User: The target is a SUKH-4 immunity protein from Deinococcus: MNVCQRLIRSEWGQALCSYEPASLTPWPLGSDNLVFLTDLGLPPHATDGGNLVIHFHAVEAFHFMRVNDIQGICIGETDVGVAILVDAHTGHVWAGDATGCTFMNASLKALLCCMVMYHHEFIACPLNAEDEGESDDDDLPGTPATRARADQLRARLNAIDPLALDASTQGADVSMWAYVVEEVEYGVI

The starting minibinder is: PTLEEVKAEIEGFSAEQAQQKLKELYEERADAYGEFLEVIARIEAPGFTGETPEDIADLARLKELRKELRLLRKQMKEADKQYKRVMAQ

The two are predicted to dock like this:
């Protein structure tokens, strides 16, 4: 809560665009998401865990969108046309396209917090990849160093959002964050 | 293509051209990652010895794909930088 809000504000500050409460009334986003959108808001864009840019909509562009079993509210999209959906029944956040849905996070605040944490602690830090000193063991899919880094990411994600890595209980094959953790473990990030 | 070649290609792209390039790189990286996982599955299979010509080729391919996946990520980051630069103007 407090830590997540500080991370989000430290990253975007005045670029966060809060939403008028009255404008959100038609949208069954869930109470946690409504409070977040009115108190902090969304940045105009943010990088996801997979190097794509999410462009968040102004409320006038919000629209209902069903993908598979998800009755969603599309609140943004990536550069490649993947919709960012809030499940109207749960408030959970999904990525959706023609091939299906991928679970992201339990809430919008959790999503933004995980994205800031990942970029600050795993992507922007030049020491994550180069301090390993494991370049001489390229025969394995992962190394002890990349496995340790993946374990650190799992711990950080679980601390922010206990659902981030739990795709099977959300009815998805793979969560976005589980996929990101896998890439970190295999040293391809 | 090298990172410098992609940077030169992207220089001067419109927002739409940068987005299209990012989409192309994303799809290429997704395909490469699929192959990477298939190679890993073969290396981790019970019959893998690391001694046959096929096993040696899989080990070489793993290293090649890892380099490609890292390079594509850097190229995607350059396309994203170009998009943001144009949109800020």
């Amino acid at each position: 809560m407090n830590v997540c809000q500080r991370l989000i504000r430290s990253e975007w500050g005045q670029a966060l665009c809060s939403y008028e409460p009255a404008s959100l009334t038609p949208w069954p986003l869930g109470s946690d998401n409504l409070v977040f959108l009115t108190d902090l808001g969304l940045p105009p864009h943010a990088t996801d865990g997979g190097n794509l840019v999410i462009h968040f909509h102004a409320v006038e562009a919000f629209h209902f969108m069903r993908v598979n079993d998800i009755q969603g509210i599309c609140i943004g999209e990536t550069d490649v046309g993947v919709a960012i959906l809030v499940d109207a029944h749960t408030g959970h956040v999904w990525a959706g396209d023609a091939t299906g849905c991928t679970f992201m996070n339990a809430s919008l605040k959790a999503l933004l917090c995980c994205m800031v944490m990942y970029h600050h602690e795993f992507i922007a830090c030049p020491l994550n990849a180069e301090d390993e000193g494991e370049s001489d063991d390229d025969d394995l899919p992962g190394t002890p160093a990349t496995r340790a880094r993946a374990d650190q990411l799992r711990a950080r994600l679980n601390a922010i959002d206990p659902l981030a890595l739990d795709a099977s209980t959300q009815g998805a094959d793979v969560s976005m964050w589980a996929y990101v953790v896998e890439e970190v473990e295999y040293g391809v990030i | 293509p090298t990172l410098e070649e992609v940077k030169a290609e992207i220089e001067g792209f419109s927002a739409e051209q940068a987005q299209q390039k990012l989409k192309e790189l994303y799809e290429e990286r997704a395909d490469a990652y699929g192959e990477f996982l298939e190679v890993i599955a073969r290396i981790e299979a019970p019959g893998f010895t690391g001694e046959t010509p096929e096993d040696i080729a899989d080990l070489a391919r793993l290293k090649e794909l890892r380099k490609e996946l890292r390079l594509l990520r850097k190229q995607m980051k350059e396309a994203d930088k170009q998009y943001k630069r144009v949109m800020a103007q």

Where do they meet?

Advisor: The binder uses its second and third helices. Its Phe36, Leu37, Ile40 and Leu69 gather around target Tyr186 and Val188, while its Arg66 and Arg70 hydrogen-bond to the nearby backbone. Binder Leu22 and Tyr26 cover another patch, around target Leu52, Asp79 and Val80. All structures and binding outcomes here are computed, not measured.

User: Do Phe36→Arg and Ile40→Met alter the binder's hold?

Advisor: Yes, its predicted hold is far weaker. The parent's Phe36 and Ile40 both rest against target Tyr186. Burying a charge there is probably costly, but no reliable pose emerges to confirm it.

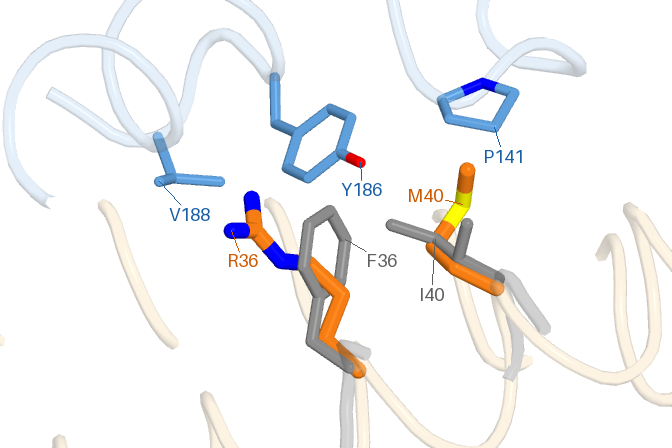
Phe36→Arg and Ile40→Met on the parent's pose, with old side chains gray, new ones orange, and target Pro141, Tyr186 and Val188 blue. The close-ups each come from a single predicted structure, whose polar contacts are dashed; the text follows the consensus of the predictions, so the two can differ.

User: Is the design with Leu37→Pro and Leu69→Val worse than the parent?

Advisor: Yes, predicted binding is much worse. The leucines contact target Tyr186 and Val188, and their replacements cannot be placed confidently. Proline may disrupt the helix, and valine has less reach.

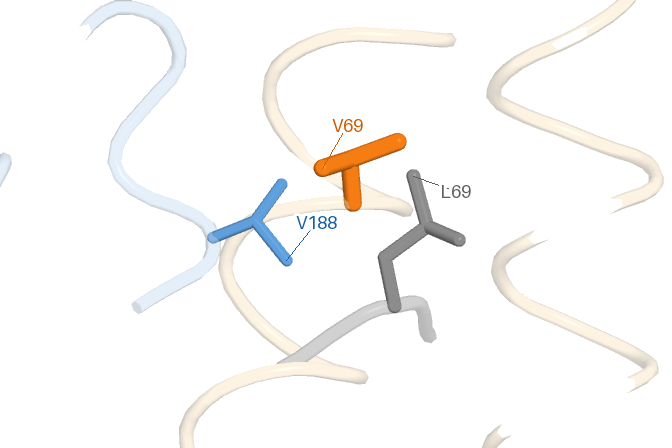
Leu69→Val beside target Val188.

User: Do Arg73→Lys and Met76→Glu cost affinity?

Advisor: Yes, a large loss is predicted. Lysine keeps arginine's contact with target Ile189 and adds Asn51, while glutamate, like methionine, only grazes the target. These contacts don't explain the loss.

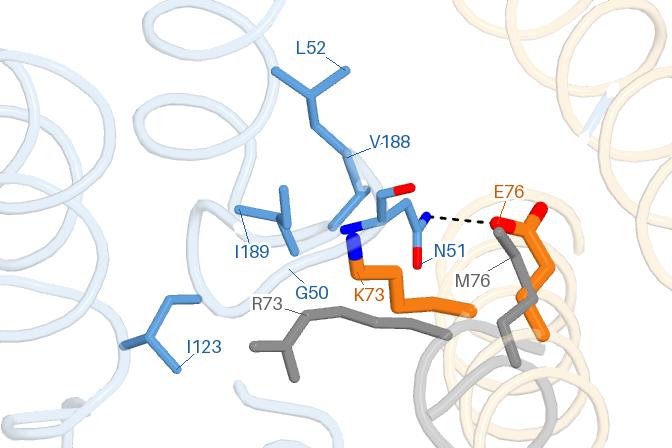
Arg73→Lys and Met76→Glu near target Asn51, Leu52 and Ile189.

User: Does the hold differ with Ile40→Phe and Arg70→Lys?

Advisor: Yes, it is predicted to weaken. Phenylalanine still meets target Pro141 and Tyr186. Lysine stays against target Val188 but lacks arginine's hydrogen bond to the Gly187 backbone. Either change could be responsible.

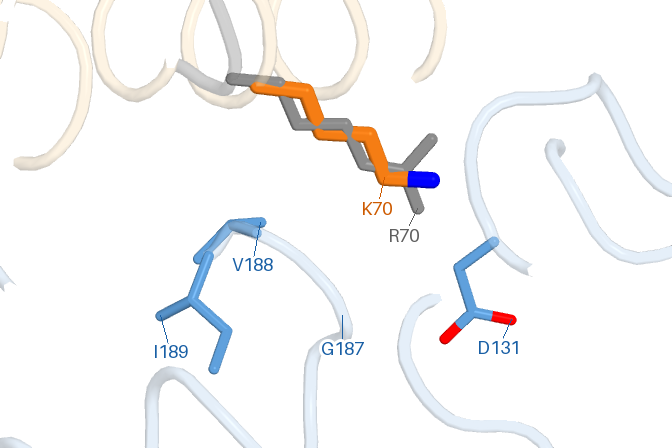
Arg70→Lys beside target Gly187 and Val188.

User: Is binding worse after Gly34→Ala and Leu37→Phe?

Advisor: Yes, far worse in the prediction. Binder position 34 has no stable contact either way, but residue 37 leaves target Tyr186 for Tyr179 and Glu182. The pose shifts, perhaps to fit the ring, and binder Arg29 loses its salt bridge to target Glu183.

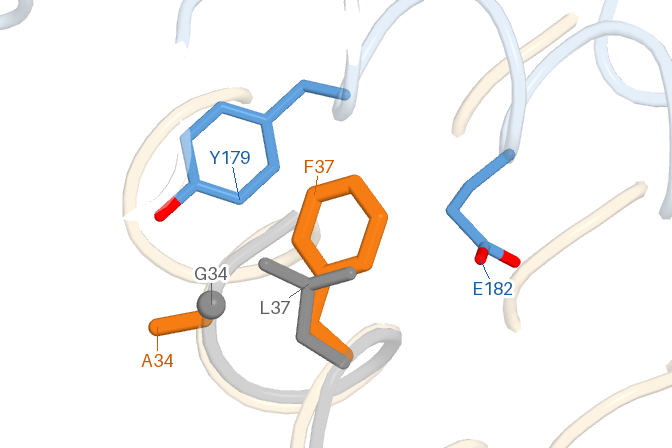
Gly34→Ala and Leu37→Phe near target Tyr179 and Glu182, with the parent laid onto the new pose.

User: Is affinity lost with Tyr26→Glu and Arg70→Thr?

Advisor: Yes, predicted affinity drops sharply. Tyrosine covers target Leu52 and Val80, whereas glutamate only brushes Val80. Threonine gives up arginine's contacts with target Gly187 and Val188, so both patches lose support.

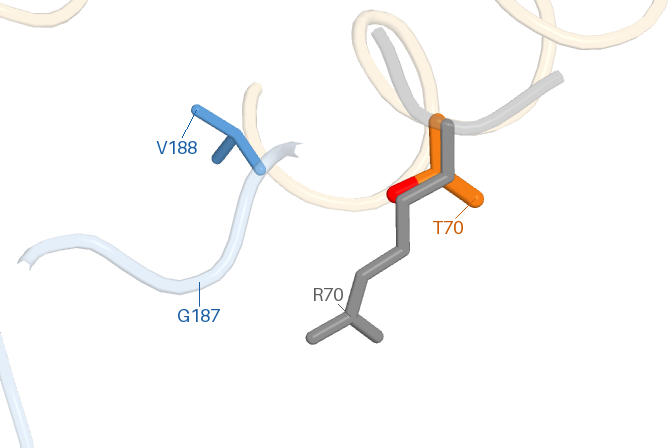
Arg70→Thr with target Gly187 and Val188.

User: Do Leu69→Phe and Met76→Arg affect the grip?

Advisor: Yes, the modelled grip is much weaker. Binder residue 69 still meets target Val188, and residue 76 stays peripheral. However, binder Arg70 loses target Gly187 and Val188, possibly crowded by the neighboring ring.

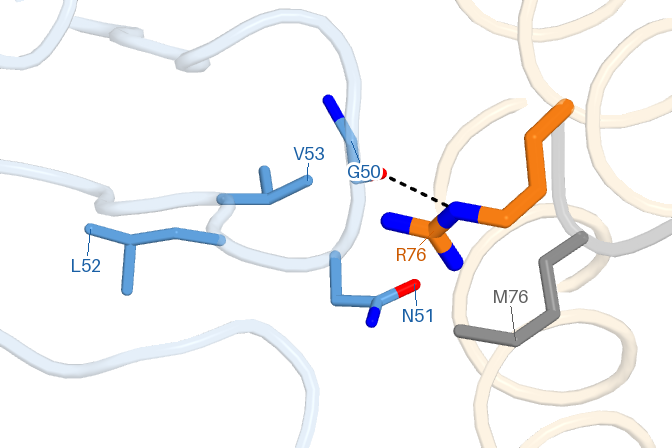
Met76→Arg near target Asn51 and Val53.

User: Do Leu37→Trp and Arg73→Val make a poorer binder?

Advisor: Yes, a far poorer one is predicted. The original residues touch target Tyr186 and Ile189 respectively, but the new pose is too uncertain to show what replaces those contacts.

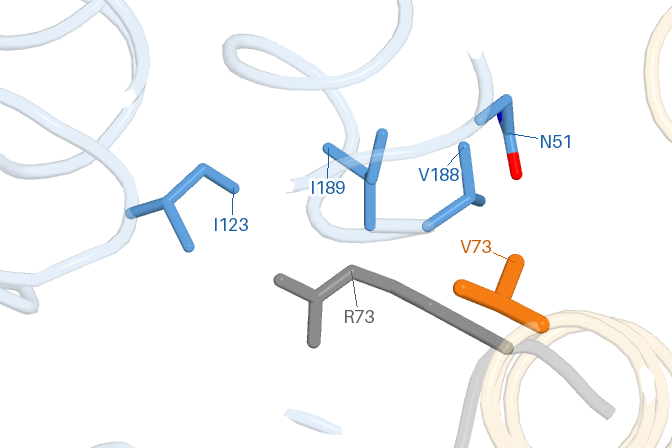
Arg73→Val with target Asn51, Ile123 and Ile189.

User: Does affinity fall with Arg73→His and Lys84→Gln?

Advisor: No, predicted affinity rises, and this design becomes the parent. Histidine keeps the contact with target Ile189 and also nestles against Asn51, hydrogen-bonding to it. Binder residue 84 remains marginal, so the compact polar ring is the likelier contributor, though it isn't tested alone.

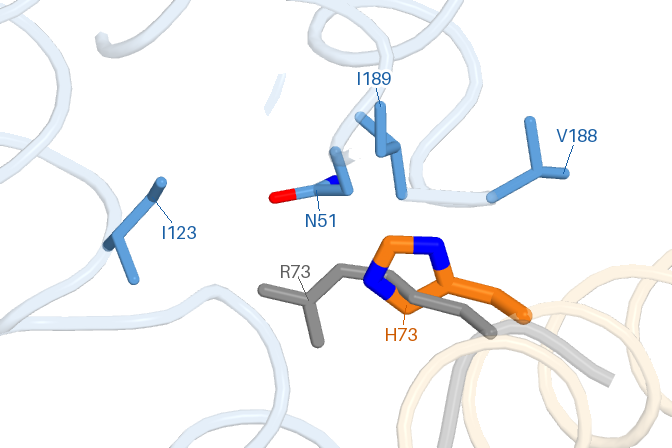
Arg73→His among target Asn51, Ile123 and Ile189.

User: Does the binder hold differently with Arg29→Asn and Lys63→Tyr?

Advisor: Yes, it is expected to hold less well. Asparagine hydrogen-bonds to target Tyr179 but forfeits the Glu183 salt bridge and the bond to Val188's backbone. Binder residue 63 moves from target Asp137 to Leu140. Removing positive charges probably suits this acidic surface poorly.

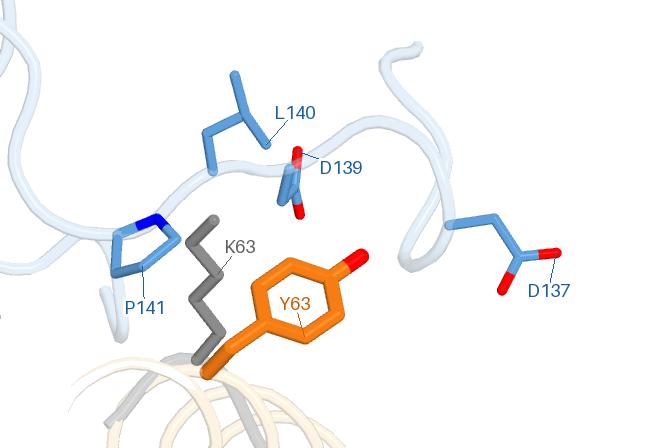
Lys63→Tyr near target Asp137 and Leu140, with the parent laid onto the new pose.

User: Is the design worse with Leu22→Trp and Arg70→Lys?

Advisor: No, it is predicted to bind better, and both changes carry forward. Tryptophan keeps target Asp79 and trades Leu52 and Val80 for Asn51 and Val53. Lysine retains target Val188 but loses the Asp136 salt bridge and Gly187 bond. Binder His73 switches its hydrogen bond to target Gly49's backbone, and binder Asp80 gains one to target His45. Since Arg70→Lys also appears in a losing design, the broad tryptophan ring may supply the gain.

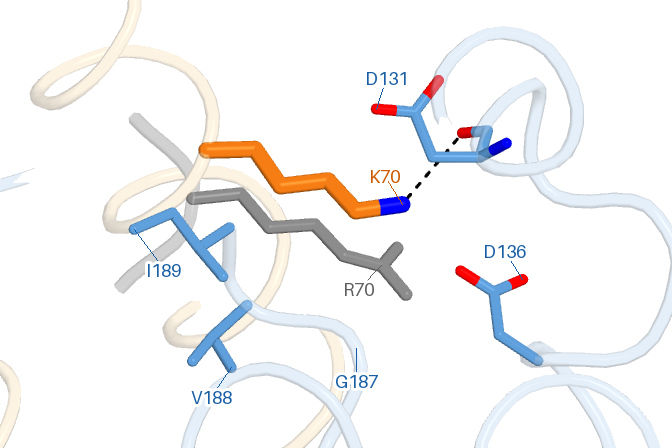
Arg70→Lys with target Asp136, Gly187 and Val188.

User: Do Tyr26→Arg and His73→Trp reduce affinity?

Advisor: Yes, computed affinity falls steeply. Arginine only skims target Asn51 and Val80, where tyrosine sits snugly. Tryptophan touches target Ile123 and Ile189 but lacks histidine's bond to Gly49, suggesting that bulk is no substitute for it.

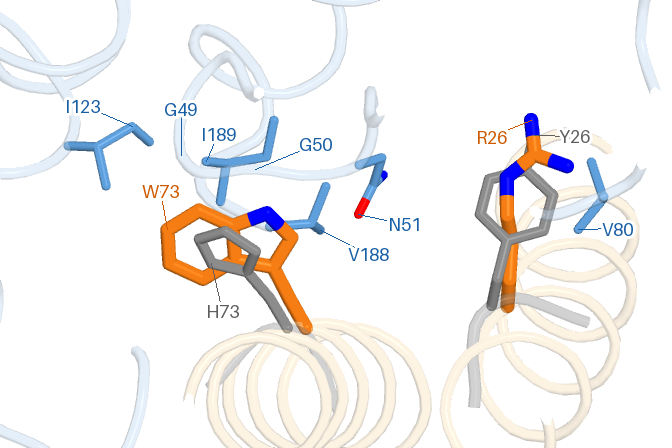
Tyr26→Arg and His73→Trp with target Gly49, Val80, Ile123 and Ile189.

User: Is the hold any different with Ile40→Leu and Lys77→Tyr?

Advisor: Yes, the predicted hold improves, making this the parent. Leucine preserves the contacts with target Pro141 and Tyr186. Where lysine hardly reaches target Gly49 and Ile123, tyrosine lies against both and hydrogen-bonds to His119. That plausibly helps, although leucine may contribute too.

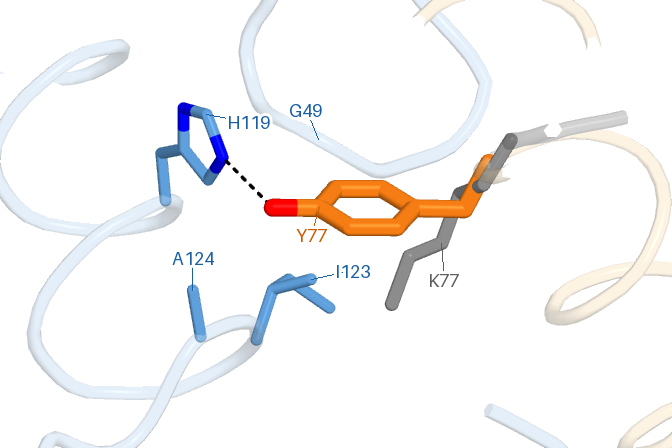
Lys77→Tyr beside target Gly49, His119 and Ile123.

User: Does binding suffer with Glu44→Asp and Arg66→Ala?

Advisor: No, predicted binding is about the same, and the parent stays. Aspartate loses a glancing contact with target Pro141. Alanine drops arginine's bond to target Tyr186's backbone and most of its packing, so those contacts appear dispensable here.

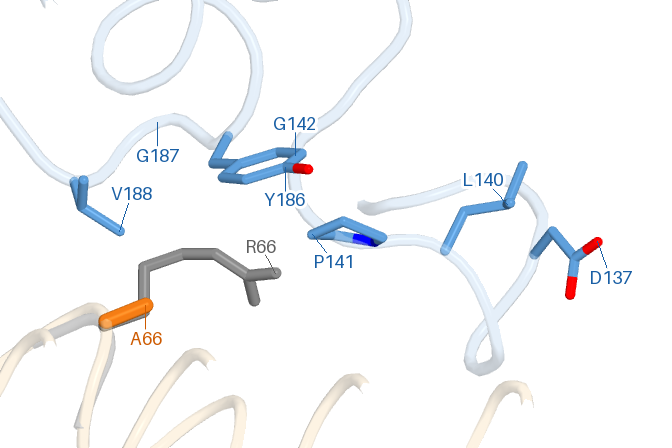
Arg66→Ala near target Tyr186, Gly187 and Val188.

User: Does the design lose affinity with Trp22→Ile and Phe36→Tyr?

Advisor: Yes, the expected loss is large. Isoleucine keeps target Asp79 but misses Asn51 and Val53. Tyrosine retains phenylalanine's contacts with target Tyr186 and Val188, so the missing tryptophan is the clearer suspect, though the added hydroxyl could matter.

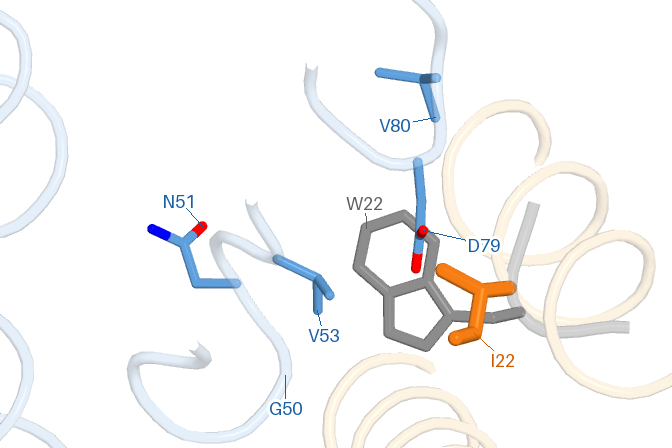
Trp22→Ile with target Asn51, Val53 and Asp79.

User: Do Arg66→Tyr and Tyr77→Leu change the hold?

Advisor: Yes, it is predicted to loosen greatly. Binder residue 66 gains target Asp139 and Pro141 but loses its bond to Tyr186. Leucine keeps only target Ile123, giving up Gly49 and His119. Either that loss or the new ring's bulk could be to blame.

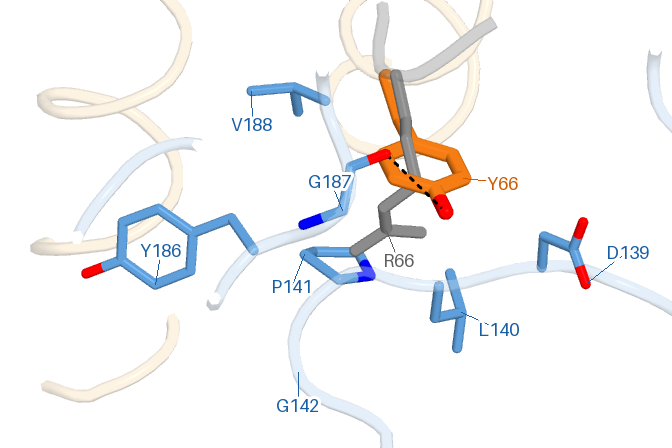
Arg66→Tyr near target Asp139, Pro141 and Tyr186.

User: Which design is best overall?

Advisor: The one combining Leu22→Trp, Ile40→Leu, Arg70→Lys, Arg73→His, Lys77→Tyr and Lys84→Gln. It has a confidently modelled interface and is predicted to bind far better than the start: PTLEEVKAEIEGFSAEQAQQKWKELYEERADAYGEFLEVLARIEAPGFTGETPEDIADLARLKELRKELKLLHKQMYEADKQYQRVMAQ

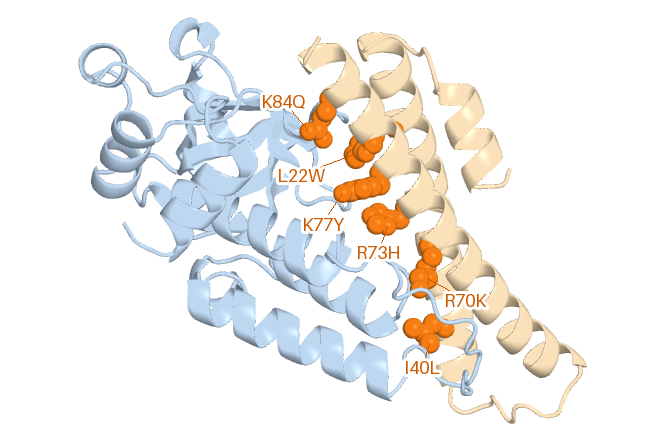
The final complex, with the target pale blue, the binder pale orange and side chains that differ from the start as orange spheres.

User: What does this target want from a binder?

Advisor: The predictions favor nonpolar side chains at binder positions 36, 40 and 69, covering target Tyr186 and Val188, with binder Arg29 and Tyr33 engaging target Glu183 and Glu182. They also favor rings elsewhere on the binder: Trp22 against target Asn51 and Val53, Tyr26 against target Val80, and His73 and Tyr77 hydrogen-bonding to target Gly49 and His119.

Designs fare poorly with charges at binder positions 26 or 36, proline or large rings at 37, or smaller aliphatic residues replacing Trp22 or Tyr77. Because the changes come in pairs, each of these preferences remains an inference.